# Side-chain replacements in a minibinder against a bacterial GST N-terminal domain protein

The target was a bacterial protein containing a GST N-terminal domain, and the sequence used may represent only one of its domains.

Target sequence: MKFVRWFLGRIILLLDFIFTPRSKKRPVDAQQKLDTHTQTLKLYQFKACPFCVKVRRAIKREGLNIETRDAKNNPQFRQELAQLGGKVKVPCLRIEQDNKVTWLYESSDIVNYLEKLERAA

The site comprised a largely hydrophobic N-terminal stretch, a helix beginning near a proline and a phenylalanine and bearing several basic residues, and a short polar segment nearer the C terminus. The starting design was a helical minibinder of 72 residues, which had no reliably predicted position on the target.

Starting sequence: DKKKILIEILKILEQILIFIEEEFEEDGDDAEIRAVIEFIYFLIIIIADATDEDDEEVKELEKEAEELFKKV

Computed backbone of the complex, before any changes:
């Protein structure tokens, strides 16, 4: 039945909250430059998905401010993944740069992209 | 040594993941077994982060667990 999935999902969220990784700190000026870049990023995700947790933990570790979009409970975000991104799969990072939108799937690729973004700053 | 203990826990969790994944393949697409597999993989992520994310043995254990979970 669905109780096991619900219960384990609650435990996942609790443990993720308790063991929140430490964020990198940087001068306010450097953080503002990063925020200018990350404000055009959107992370489509499910809260209790292990791959999504992996990406959110990387965002926290790198000290990035990225909007998250709940594709589990919001039909509009699921529709955006299907119609604009091409598949209903999470995590997915929507990257808008130079009037071009890229839909990056795969948690490992997303983490690598975010780590490179932080290092370039 | 807490780091050595955590690494042994990661090894045990990976062995459990391998065993349960074999049951998952035999029982087909059982949703409750899938949920347990997801939970064990999540535990591996959290413990690896808490141990030493830059440690090569920890990285290898996490990578192997990710490959196992992708099969599900």
């Amino acid at each position: 039945m669905k109780f096991v999935r619900w219960f384990l999902g609650r435990i996942i969220l609790l443990l993720d909250f308790i063991f929140t990784p430490r964020s990198k700190k940087r001068p306010v000026d450097a953080q503002q430059k990063l925020d200018t870049h990350t404000q055009t990023l959107k992370l489509y995700q499910f809260k209790a998905c292990p791959f999504c947790v992996k990406v959110r933990r990387a965002i926290k570790r790198e000290g990035l401010n990225i909007e998250t979009r709940d594709a589990k409970n919001n039909p509009q975000f699921r529709q955006e993944l299907a119609q604009l991104g091409g598949k209903v799969k999470v995590p997915c990072l929507r990257i808008e740069q130079d009037n071009k939108v890229t839909w990056l799937y795969e948690s490992s690729d997303i983490v690598n992209y975010l780590e490179k973004l932080e290092r370039a700053a | 040594d807490k780091k050595k203990i955590l690494i042994e826990i990661l090894k045990i969790l990976e062995q459990i993941l391998i065993f349960i994944e074999e049951e998952f393949e035999e029982d087909g697409d059982d949703a409750e077994i899938r949920a347990v597999i997801e939970f064990i993989y999540f535990l591996i992520i959290i413990i690896a982060d808490a141990t030493d994310e830059d440690d090569e043995e920890v990285k290898e254990l996490e990578k192997e667990a990710e490959e196992l979970f992708k099969k599900v």

All structures and binding effects below are computed predictions, not experimental findings. Each mutant was built on, and compared with, the best design so far, called the parent. Residues belong to the binder unless assigned to the target.

## L43K and I46A

Two aliphatic residues of helix 2, neither with defined contacts, were replaced by lysine and alanine. The predicted binding outcome, relative to the parent, was a loss. The mutant also lacked a dependable pose, so contacts offered no explanation, and it was discarded.

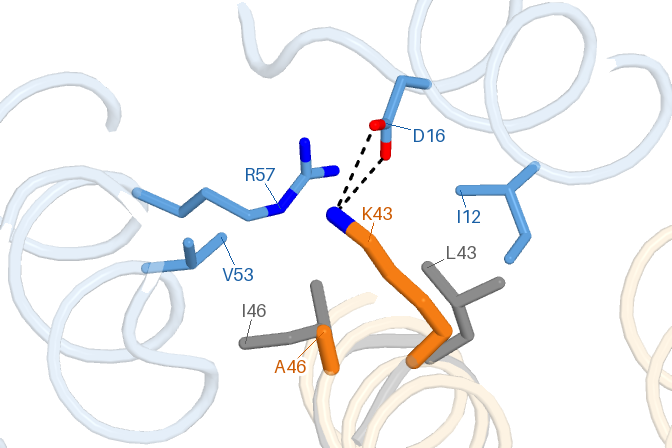
I46A and L43K near target I12, D16, V53 and R57, with the old binder laid onto the new pose; old side chains are gray, new ones orange and target residues blue. In every panel, a dashed line is a polar contact in that particular model; the text goes by what most predictions agree on, which may be fewer bonds.

## E53P

The loop residue E53, which had no assignable partner, became a conformationally restricted proline. With E53P in place, the binder roughly matched the parent in predicted binding. Its placement remained uncertain, and the starting design stayed the parent.

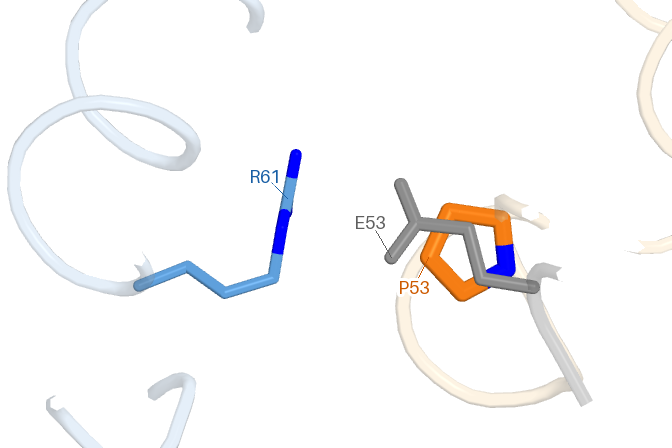
E53P shown with target R61.

## E32D and F69V

E32 in helix 2 was shortened and F69 in helix 3 lost its aromatic ring; neither had established contacts. The modelled association seemed to improve, and this mutant became the parent. A defined pose emerged, with D32 against target M1 and V4, and V69 against target F51. Smaller side chains may have let the helices settle onto the site, although neither replacement could be credited alone.

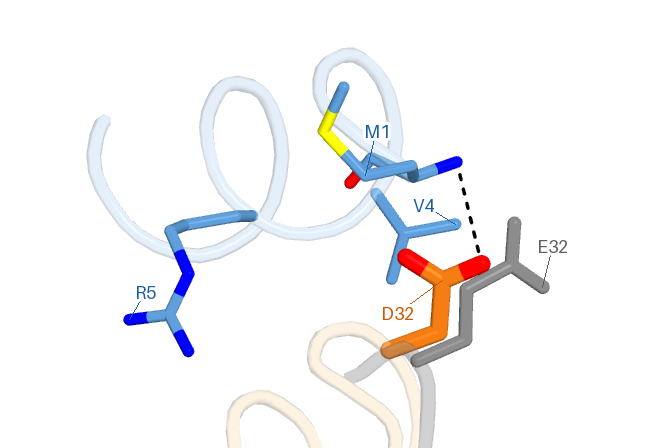
E32D shown with target M1, V4 and R5.

## V36M and I46V

Both replacements lay in helix 2, where V36 grazed target L8 and I46 rested against target F19 and R57. The computed outcome was a loss of binding, and the parent was kept. The pose was no longer well defined. Valine may have been too short at position 46, or methionine too long at position 36.

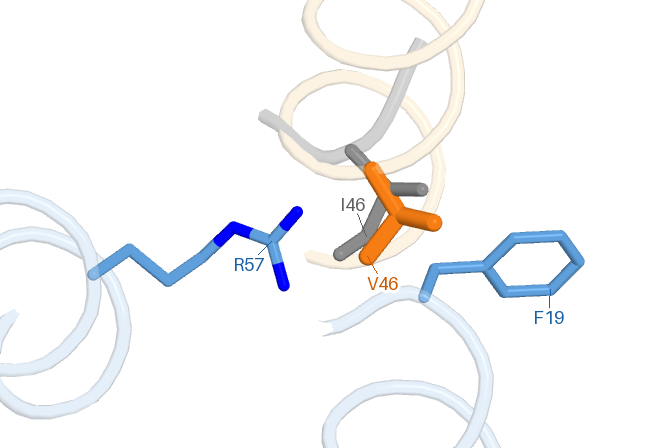
I46V shown with target F19 and R57.

## D32P, R34Y, A35E and E66K

In helix 2, D32 contacted target M1 and V4, R34 brushed target R5, and A35 lay against that same arginine. In helix 3, E66 formed a salt bridge with target K54 and hydrogen bonds to target S107 and S108. The mutant was predicted to underperform the parent by a wide margin and was dropped. No reliable pose remained. Reversing the charge opposite target K54 was a plausible cause, as was introducing proline into a helix.

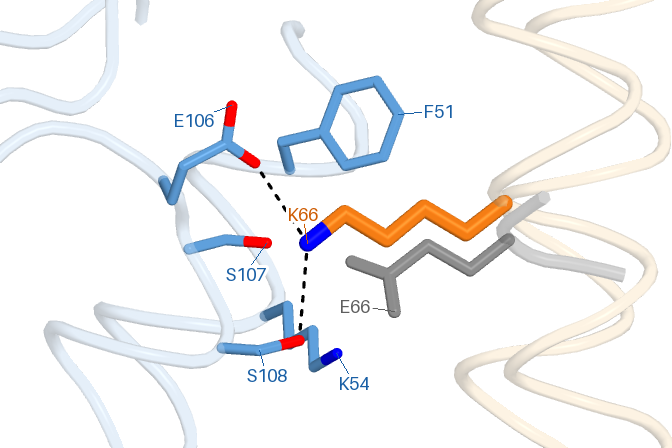
E66K shown with target F51, K54, E106, S107 and S108.

## E8R, A31E, Y41L and E53P

E8 in helix 1 had no persistent target contact. In helix 2, the A31 backbone hydrogen-bonded to target R5, and Y41 packed against target P50 and F51. E53, in the loop, lay against target R61 and formed a salt bridge with it. Predicted association seemed to improve greatly, and all four replacements were carried forward.

E31 now formed a salt bridge with target R5, and L41 retained the tyrosine's partners, while R8 and P53 made no lasting contact. E66 gained packing against target K54 but lost its hydrogen bond to target S108. The new charge pair and a smaller nonpolar residue at position 41 may both have helped, but their contributions were not separated.

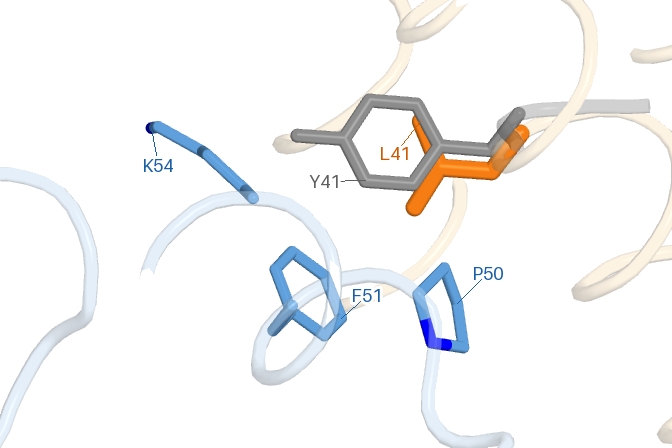
Y41L shown with target P50, F51 and K54.

## E21A

E21, a helix 1 residue without a stable target partner, was trimmed to alanine. The predicted result was a gain in binding, making this mutant the parent. A21 was also out of contact, so the effect was presumably indirect. Alanine favors helices, and removing a charge may have eased repulsion within this acidic binder.

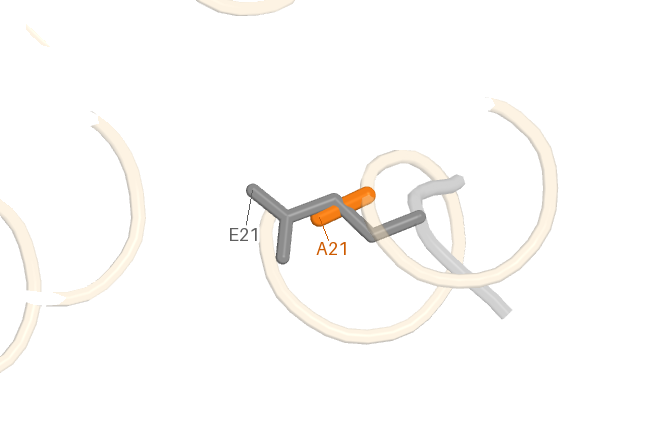
E21A, with no target residue close enough to be drawn.

## L41Q and F42Y

These helix 2 neighbors both faced the target: L41 contacted target P50 and F51, and F42 contacted target I12, L15, D16 and V53. The mutant fell far short of the parent in computed binding and was not retained. It could not be placed with confidence. Both replacements put polar groups against a mostly nonpolar surface, where they would probably shed water without finding compensating hydrogen bonds.

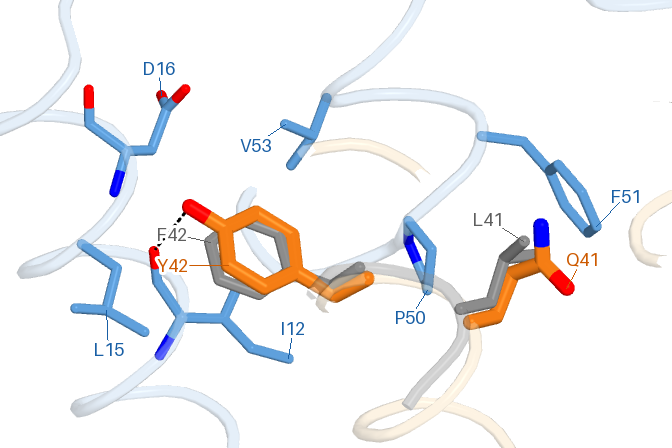
F42Y and L41Q shown with target I12, L15, D16, P50, F51 and V53.

## D32L, L43S, I45V and E66D

In helix 2, D32 contacted target V4, L43 skimmed target L15, and I45 packed against target P50 and K54. In helix 3, E66 lay against target F51 and K54 and formed a salt bridge with the latter. Modelled association seemed to deteriorate sharply, leaving the parent unchanged. The pose became indeterminate. Shortening residues 43, 45 and 66 together may have loosened packing and pulled the carboxylate away from target K54.

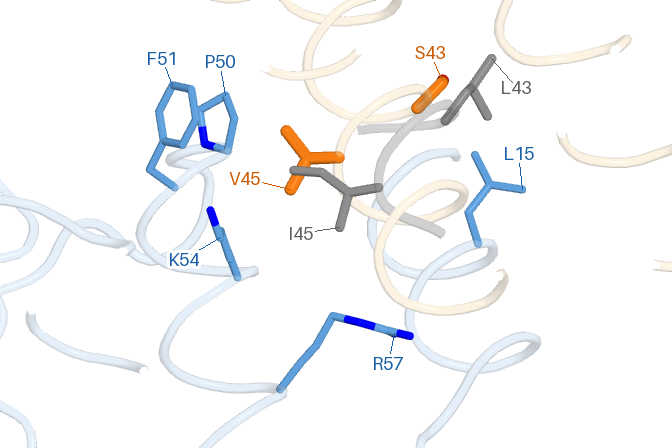
I45V and L43S shown with target L15, P50, F51, K54 and R57.

## A35F, E38D, F39Y and L41M

All four positions were in helix 2. A35 lay against target R5, while E38 formed a salt bridge with that arginine and contacted target P50. F39 covered target L8, I11 and I12, and L41 met target P50 and F51. The predicted outcome was a large loss of binding, and the mutant was rejected.

D38 kept target P50 but lost the salt bridge, probably for lack of reach, and Y39 lost target I11. F35 added target L8, and M41 kept the leucine's partners. Elsewhere, D32 exchanged target V4 for a salt bridge with target R5, E62 paired with target K54, and E66 hydrogen-bonded to target S108. These additions apparently did not compensate for the disturbance in helix 2.

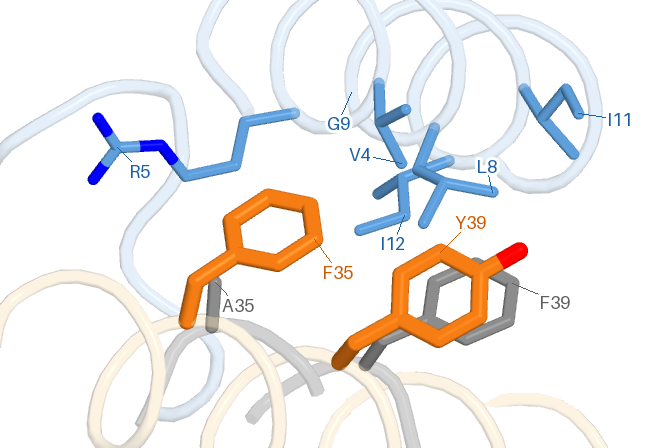
F39Y and A35F shown with target V4, R5, L8, G9, I11 and I12.

## K4M and K59L

K4 in helix 1 and K59 in helix 3, neither in regular contact with the target, were made hydrophobic. The mutant performed about as well as the parent in predicted binding and was not adopted. Neither new side chain engaged the target, consistent with the neutral result.

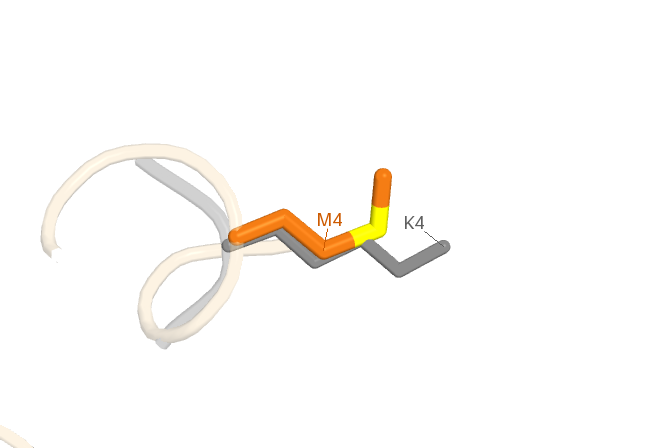
K4M, with no target residue near enough to be drawn.

## R34M and E62Q

Two charged residues were made neutral: R34 in helix 2, which grazed target R5, and E62 in helix 3, which grazed target K54. Computed association seemed to improve, and the mutant became the parent. M34 and Q62 kept the same marginal contacts. Removing a positive charge beside target R5 may have relieved repulsion, although R34M was not tested alone.

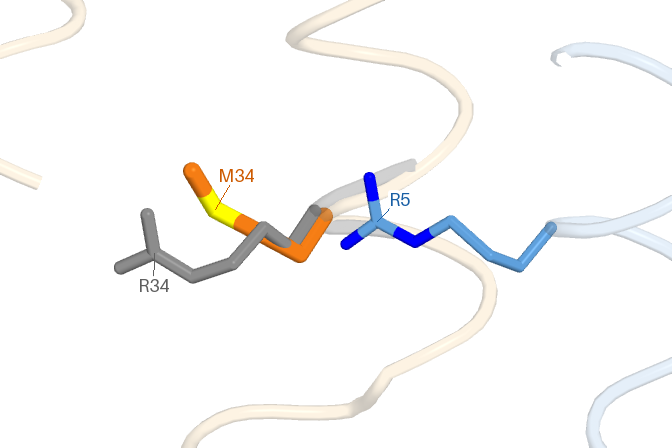
R34M shown with target R5.

## D32E, A35E, F39L and D49P

Along helix 2, D32 contacted target V4, A35 contacted target R5, and F39 packed against target L8, I11 and I12. D49 formed salt bridges with target R57 and R61. The modelled outcome was a severe loss of binding, so the parent stood.

E32 and P49 had no sustained contacts, and L39 no longer reached target I11. E35 formed a salt bridge with target R5, but E31 and E38 lost theirs. F42 exchanged target L15 for target P50, and I46 gained target L15 and D16. The helix had apparently shifted, and losing the charge pairs at position 49 was a likely contributor.

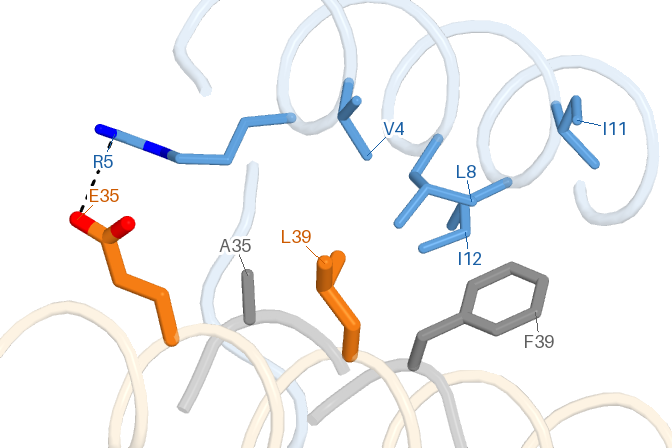
F39L and A35E shown with target V4, R5, L8, I11 and I12.

## M34F and I46V

In helix 2, M34 only brushed target R5, whereas I46 packed against target R57. With these replacements, the binder was predicted to perform far below the parent, which was retained. F34 remained peripheral, V46 only grazed target F19 and R57, and E31 lost its salt bridge to target R5. Both mutants containing I46V thus fared worse, suggesting that isoleucine's extra carbon mattered, though each carried a second replacement.

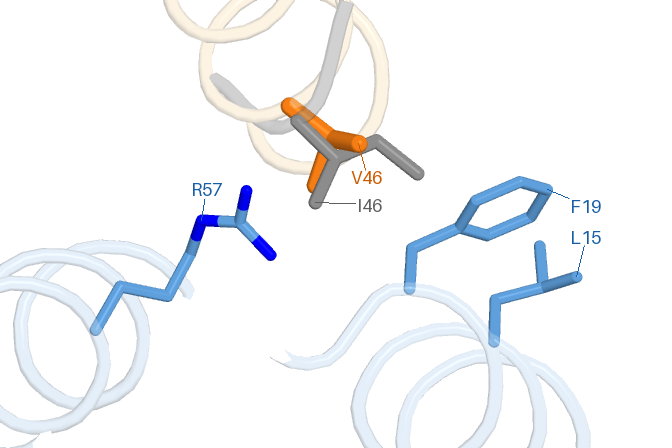
I46V shown with target L15, F19 and R57.

## L43I and D49Y

L43 made slight contact with target L15, and D49, further along helix 2, paired with target R57 and R61. Predicted association seemed to deteriorate, and the mutant was set aside. I43 kept the slight contact, while Y49 packed against target P21 and R61 without salt bridges. E31 gained packing against target R5, and I45 lost target K54. Aromatic packing was probably a poor substitute for a carboxylate between arginines.

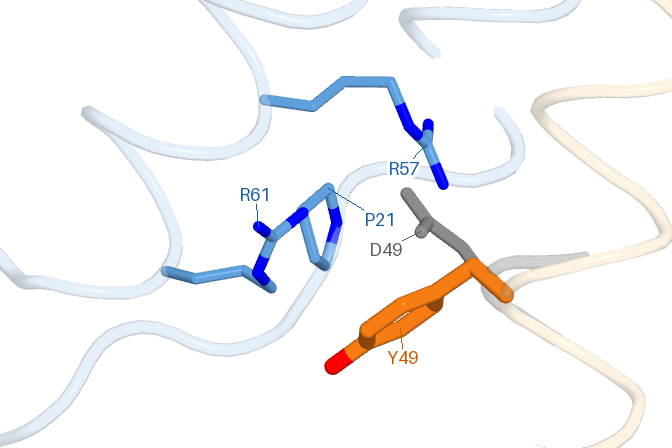
D49Y shown with target P21, R57 and R61.

## L43E and K70E

Glutamates replaced L43 in helix 2, which skimmed target L15, and K70 in helix 3, which lay against target F51 and formed a salt bridge with target E106. The computed binding outcome was a loss, and neither replacement was kept. E43 made no consistent contact, and A35 gained target V4. E70 still met target F51 but placed its negative charge near target E106, probably turning attraction into repulsion.

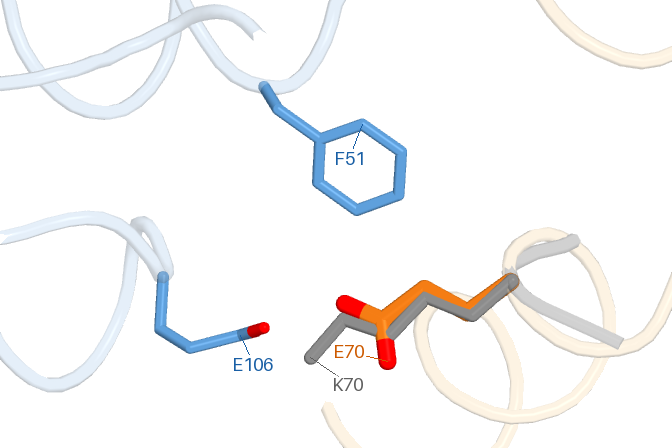
K70E shown with target F51 and E106.

## A35P, V36G, E38D and K70I

In helix 2, A35 contacted target R5, V36 grazed target V4 and L8, and E38 contacted target P50 and paired with target R5. K70 in helix 3 engaged target F51 and E106. The mutant greatly underperformed the parent in predicted binding and was discarded. No dependable pose was found. Adjacent proline and glycine residues probably destabilized helix 2, while the other replacements endangered salt bridges.

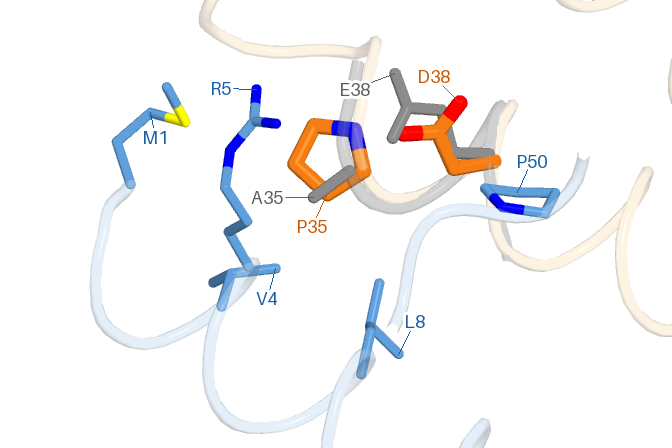
A35P and E38D shown with target M1, V4, R5, L8 and P50.

## I18K and K71N

I18 in helix 1 and K71 in helix 3 had no steady partners on the target. Modelled association seemed to hold, and the parent was kept. K18 and N71 likewise stayed clear of the target, which probably explained the tolerance.

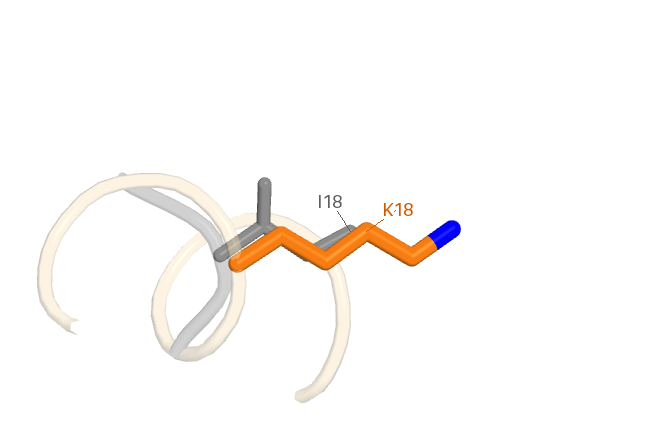
I18K, with no target residue within drawing range.

## Final design and requirements of the site

The best design was the mutant obtained with R34M and E62Q, which also carried E8R, E21A, A31E, E32D, Y41L, E53P and F69V. Its predicted binding far exceeded that of the starting design, and its interface was modelled with confidence.

Final sequence: DKKKILIRILKILEQILIFIAEEFEEDGDDEDIMAVIEFILFLIIIIADATDPDDEEVKELQKEAEELVKKV

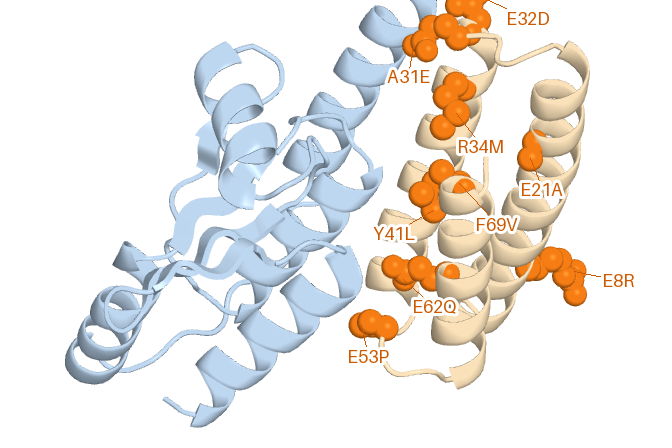
The final complex, with the target in pale blue, the binder in pale orange and side chains differing from the start as orange spheres.

The predictions favored an intact helix 2 with a hydrophobic middle and acidic ends. F39 covered target L8, I11 and I12, and F42 covered target I12, L15, D16 and V53. Aliphatic residues completed the core: L41 on target P50 and F51, I45 on target P50 and K54, and I46 on target R57. At one end, E31 and E38 paired with target R5, while the compact D32 and A35 fitted against target V4 and R5, respectively. At the other, D49 paired with target R57 and R61. Helix 3 surrounded target F51 with E66, V69 and K70, and supplied an acid at 66 for target K54 and a base at 70 for target E106.

The predictions disfavored mutants with polar groups or shorter side chains in the core, shortened acids at 38 or 66, loss of the acid at 49, charge reversal at 66 or 70, or proline or glycine in helix 2. Because these replacements came in combinations, their individual costs remained inferences.